The target was the 3-hydroxyacyl-[acyl-carrier-protein] dehydratase FabZ.

Target sequence: MDIHAIVKQLPHRYPFLLVDKVIELERNTRIKAIKNVTCNEPYFMGHFPGRPVMPGVLILEALAQAAGLLAFDAMGKVPDENNLYYLVGIDGARFKRPVEPGDQLILAITIDRVRGGIWKFKGLASVGDEVACEAELMCTMRSVGEPDRS

Starting nanobody, numbered sequentially rather than by an antibody scheme: QVQLQESGGGLVQPGGSLRLSCAASGFVSNVIAQNWVRQAPGEGREWVSSIEWQGGSTYYADSVKGRFTIARDNVKNTLYLLMDSLKSDDTAVYYCARLHGRDGSLYLLSVSWGQGTQVTVSS

All complexes were modeled, and the binding outcomes drawn from them are predictions, not measurements.

V111F, in the binder's CDR3, was predicted to bind worse than the starting design. Valine had rested against M45 of the target, whereas the phenylalanine mutant could not be placed reliably. The ring may have been too bulky for a site that accommodated a compact aliphatic group.

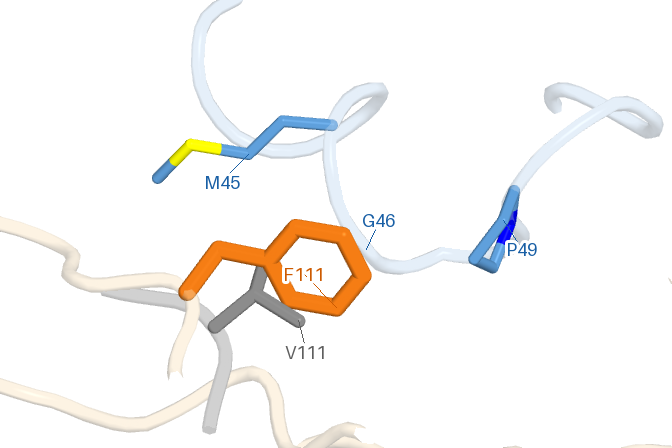
V111F beside target M45, G46 and P49, with the old side chain in gray, the new one in orange and target residues in blue. In every panel, a dashed line is a polar contact in that particular model; some don't hold up in repeat predictions, and the text doesn't count them.

N35D, in CDR1, gave a far poorer predicted binder than the start. The asparagine had hydrogen-bonded to the backbone of target G46 and touched P49; with aspartate, no dependable binding geometry emerged. An amide can donate a hydrogen bond and a carboxylate cannot, so the replacement plausibly left an unpartnered charge against the target loop.

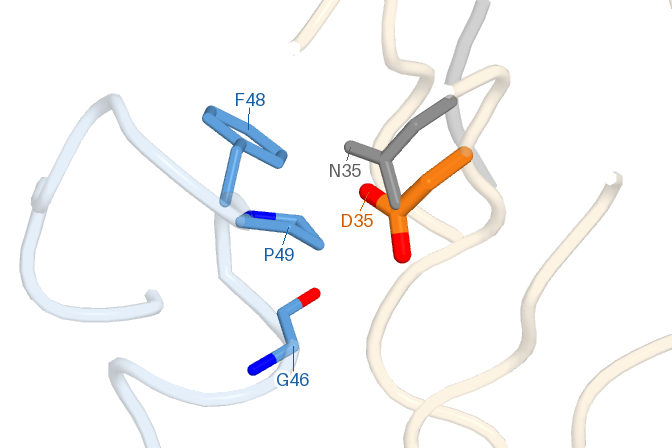
N35D with target G46, F48 and P49.

The CDR3 replacement L99D was predicted to destabilize the complex severely. Leucine had lain against target Y43, M45, G46 and H47, and the mutant's position on FabZ was uncertain. Stripping water from a carboxylate is costly, and this stretch probably offered little in return.

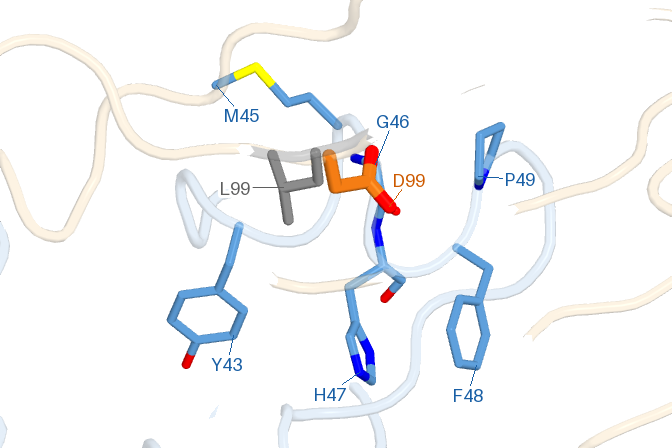
L99D laid onto the earlier design's pose, among target Y43, M45, G46, H47, F48 and P49.

L109M, also in CDR3, underperformed the start in silico. Leucine had touched both P42 and Y43 in a target helix, but methionine kept only Y43, and binder L106 lost its contact with target F16. The flexible, unbranched chain may have supported the loop less well.

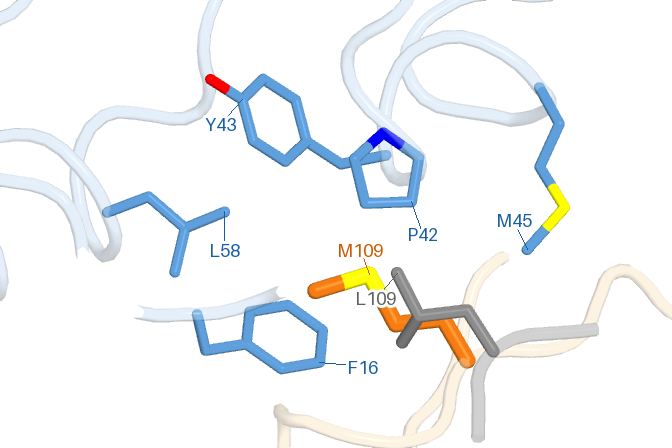
L109M near target F16, P42, Y43, M45 and L58.

G55T, in CDR2, was predicted to bind better and became the current lead. Glycine had made no consistent contact, whereas threonine reached target F95. Nearby, binder E52, Q54 and Y59 gained contacts with target P55, V57 and V53, respectively. A small added side chain thus appeared to help seat the whole loop.

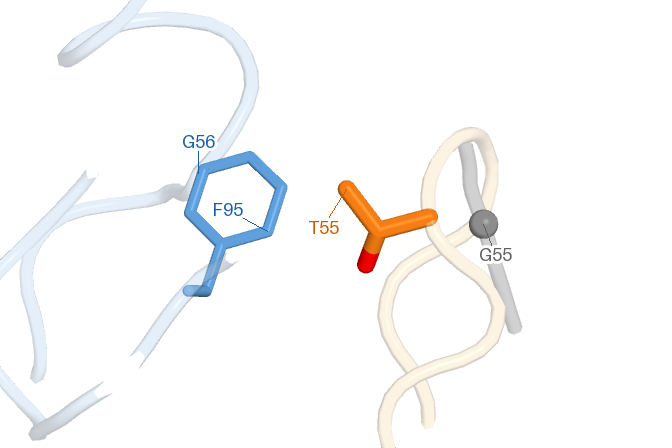
G55T with target G56 and F95.

Enlarging that residue with T55F produced a poorer predicted binder than the current lead. Phenylalanine retained the contact with target F95 and added V57 and L60, so the contacts alone did not explain the decline. Since threonine surpassed both glycine and phenylalanine, the site seemed to prefer modest bulk.

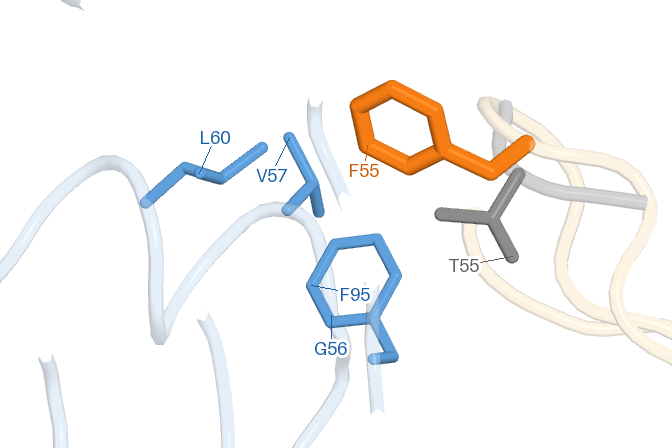
T55F among target G56, V57, L60 and F95.

S50V, in CDR2, underperformed by a wide margin in silico. Serine had sat against target F48, and with valine the model settled on no trustworthy arrangement. Although a hydrophobic group might seem a natural partner for that ring, binder A33, W47, E52 and Y59 already surrounded it, probably leaving little room.

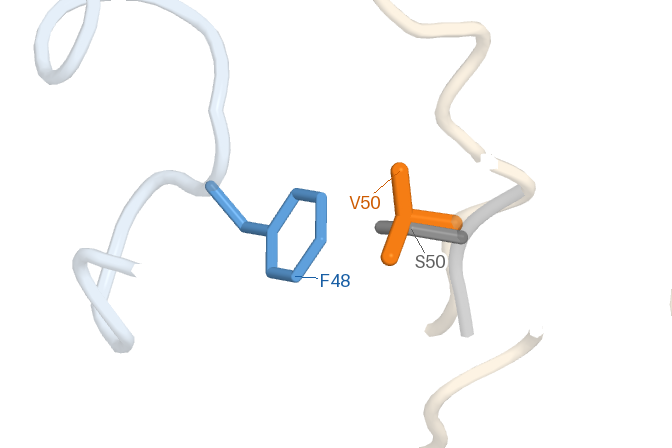
S50V beside target F48.

Y59M, further along CDR2, was predicted to destabilize the complex. Methionine touched the same target residues as tyrosine, F48 and V53, so no lost partner accounted for the result. A flat, rigid ring may have fitted them more closely than a flexible thioether chain.

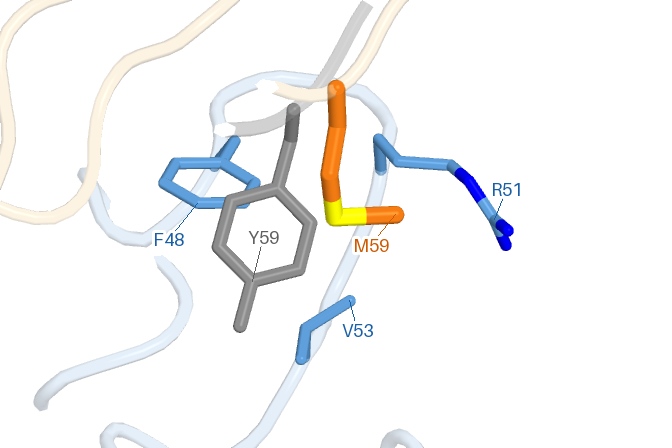
Y59M with target F48, R51 and V53.

The CDR2 mutant Q54Y outperformed the current lead in silico, and the replacement was carried forward with G55T. Both glutamine and tyrosine contacted target V57, and no new partner appeared. Any advantage presumably lay in the quality of that contact, with an aromatic face covering the nonpolar valine better than an amide could.

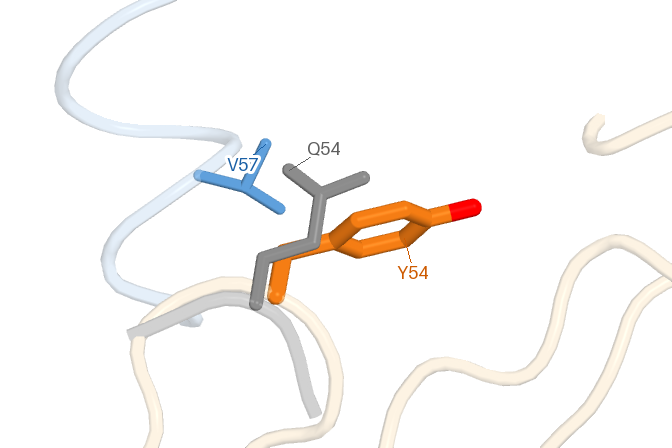
Q54Y beside target V57.

Y54N was predicted to bind worse, and tyrosine stayed. Asparagine still reached target V57, so again the contact partner did not distinguish the designs. That both amides fell behind tyrosine supported the inference that this position benefited from a broad, less polar surface.

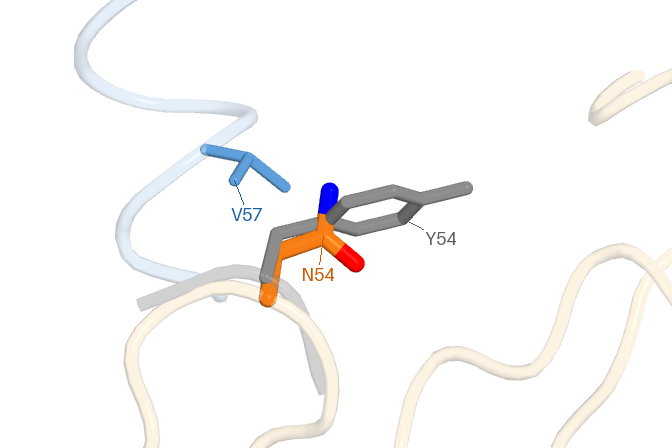
Y54N beside target V57.

Back in CDR3, L109I yielded a poorer predicted binder. In the current lead, leucine touched target P42, Y43 and M45, and isoleucine preserved all of these contacts, leaving the cause unresolved. Moving the branch point closer to the backbone may have compromised the fit against the helix.

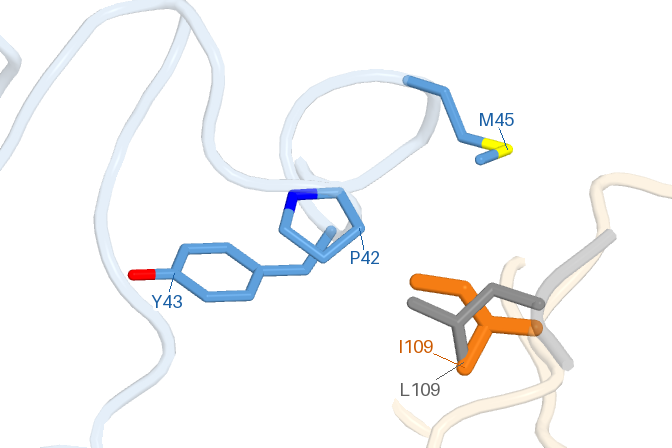
L109I with target P42, Y43 and M45.

V111K was predicted to bind far worse. Valine had made a nonpolar contact with target M45, while the lysine mutant had no well-defined placement. Taken with the phenylalanine result, this suggested a need for a short hydrophobic side chain, with charge an additional burden.

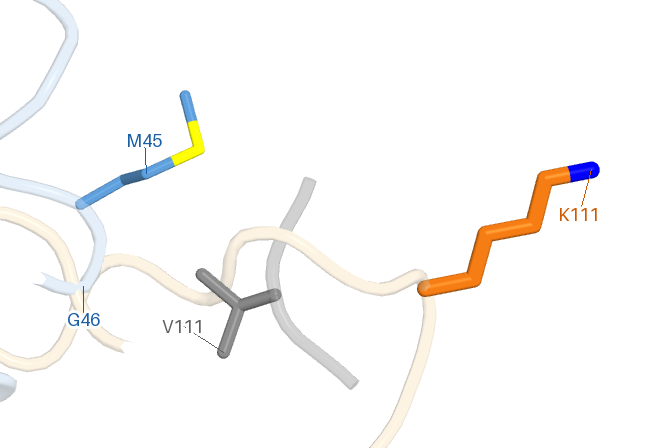
V111K superposed on the earlier design's pose, near target M45 and G46.

L99T was predicted to stabilize the complex and joined Q54Y/G55T in the current lead. Threonine gave up leucine's contacts with target Y43, M45 and H47, but stayed against G46 and hydrogen-bonded to its backbone. Elsewhere in CDR3, L106 gained target L58, and Y107 gained target L18 along with a backbone-to-backbone hydrogen bond to target Y43. In CDR1, I32 and A33 lost their contacts with target P55 and H47, respectively, and N35 lost its hydrogen bond to target G46. The new CDR3 interactions apparently outweighed these losses. Unlike aspartate, threonine could offer the target backbone a donor without bringing a charge.

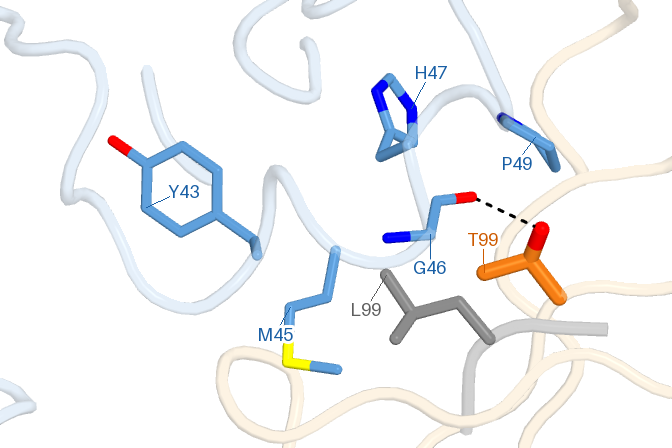
L99T among target Y43, M45, G46, H47 and P49.

I32E, in CDR1, greatly underperformed the current lead in silico. Isoleucine had by then only grazed target H47, yet the glutamate mutant could not be positioned with any certainty. So slight a contact did not explain so large an effect, although a new charge at the interface or a disturbed CDR1 conformation might have contributed.

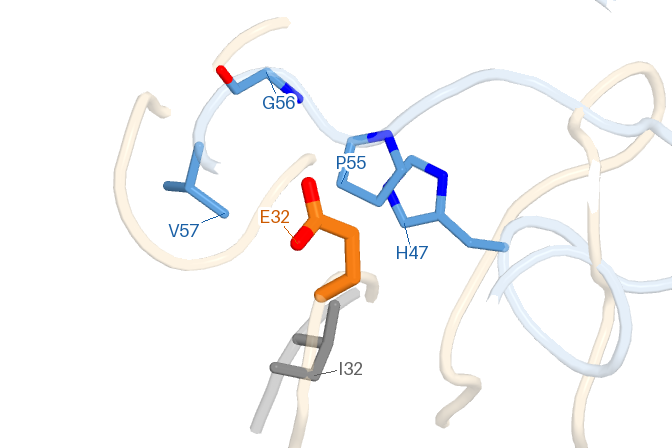
I32E laid onto the earlier design's pose, with target H47, P55, G56 and V57.

L109K made a much poorer predicted binder. Leucine had remained against target Y43, and lysine left the modeled binding mode in doubt. Methionine and isoleucine had been less damaging, which suggested that nonpolar character mattered most here and that leucine's shape refined the fit.

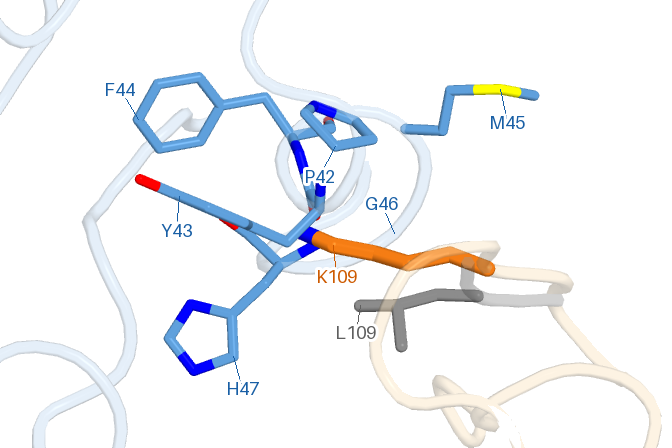
L109K superposed on the earlier design's pose, alongside target residues P42 through H47.

In CDR2, E52Y was predicted to destabilize the complex sharply. Glutamate had hydrogen-bonded to target H47 and to the backbone of target G56, while nestling against H47, F48 and P55. No reliable complex was obtained with tyrosine, which probably could neither fit the same space nor reproduce the carboxylate's bonding. Charge therefore seemed welcome where the target supplied suitable partners.

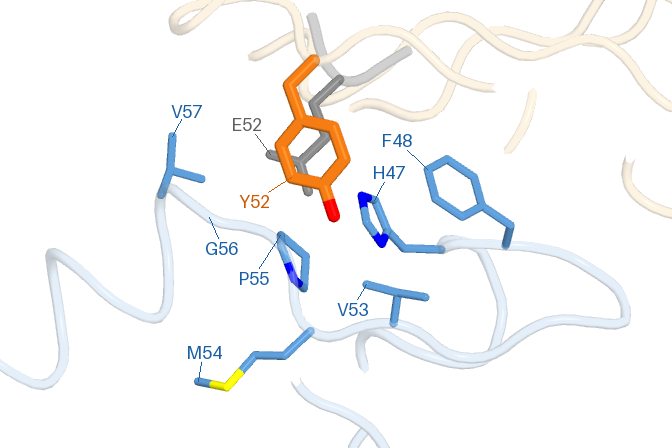
E52Y with target H47, F48 and V53 through V57.

Q34D, in CDR1, left predicted binding essentially unchanged and was not retained. Neither glutamine nor aspartate made a persistent contact with FabZ. The contrast with N35D next door was consistent with a side chain directed away from the interface.

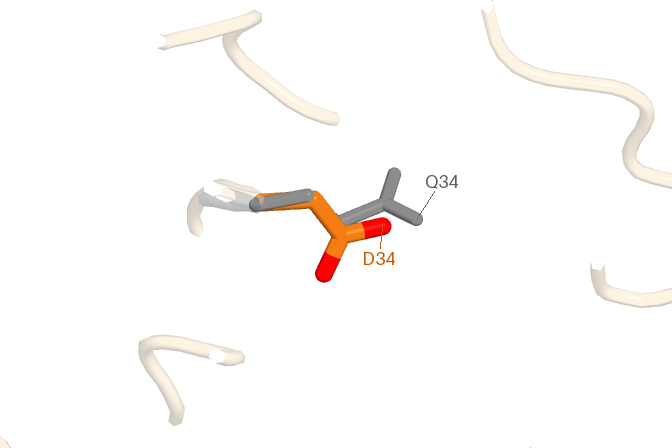
Q34D, with no target residue close enough to be drawn.

The S50E mutant was predicted to bind far worse than the current lead. Serine had still adjoined target F48, and glutamate gave no convincing bound arrangement. Because nonpolar valine and charged glutamate both fared so badly, crowding was the simplest shared explanation, though loss of the serine hydroxyl could also have mattered.

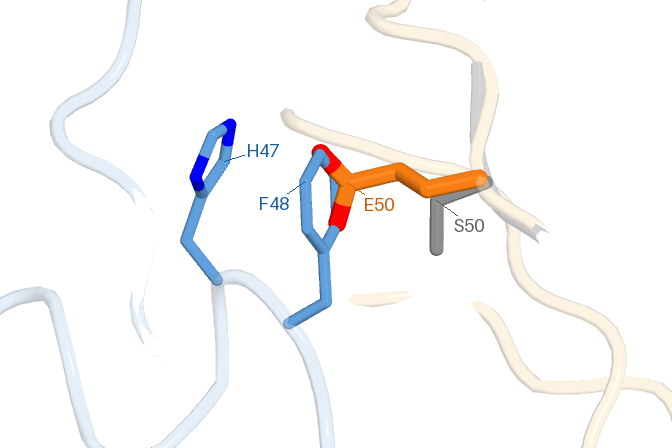
S50E laid onto the earlier design's pose, beside target H47 and F48.

The best design overall was Q54Y/G55T/L99T, a far better predicted binder than the starting nanobody, with a confidently modeled interface.

Final sequence: QVQLQESGGGLVQPGGSLRLSCAASGFVSNVIAQNWVRQAPGEGREWVSSIEWYTGSTYYADSVKGRFTIARDNVKNTLYLLMDSLKSDDTAVYYCARTHGRDGSLYLLSVSWGQGTQVTVSS

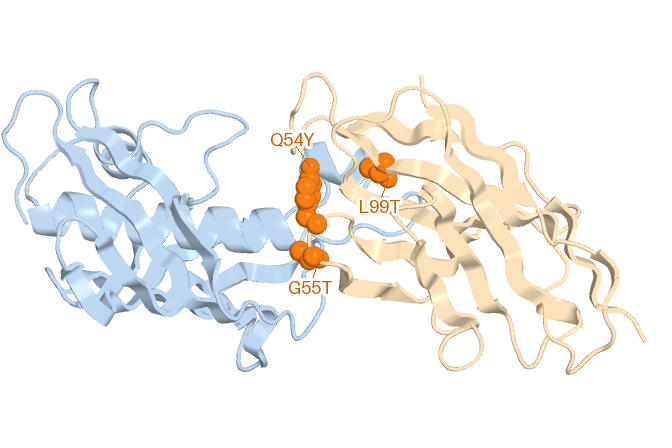
The whole final complex, with the target in pale blue, the binder in pale orange and the side chains that differ from the start as orange spheres.

The predictions favored a binder that closely enclosed the FabZ segment from G46 to R51. Binder A33, W47, S50, E52 and Y59 surrounded target F48, while binder N35, V111 and W113 met target P49. Within this core, the preferred binder residues were a small serine at 50, a hydrogen-bonding glutamate at 52, an aromatic ring at 59, a neutral amide at 35 and a compact valine at 111. Position 99 did best with threonine, a small, uncharged partner for the backbone of target G46.

Around that core, the models favored tyrosine at binder position 54 against target V57, a modest threonine at 55 against target G56 and F95, and leucine at 109 against target Y43. Binder L106 and Y107 extended the interface over the target's hydrophobic P15, F16, L18 and L58, although neither was varied. The predictions argued against acidic residues at binder positions 32, 35, 50 and 99, lysine at 109 and 111, bulky rings at 52, 55 and 111, and even the small enlargement to valine at 50. Side chains of fitting size with well-placed hydrogen bonds were favored over those that simply touched more of the target.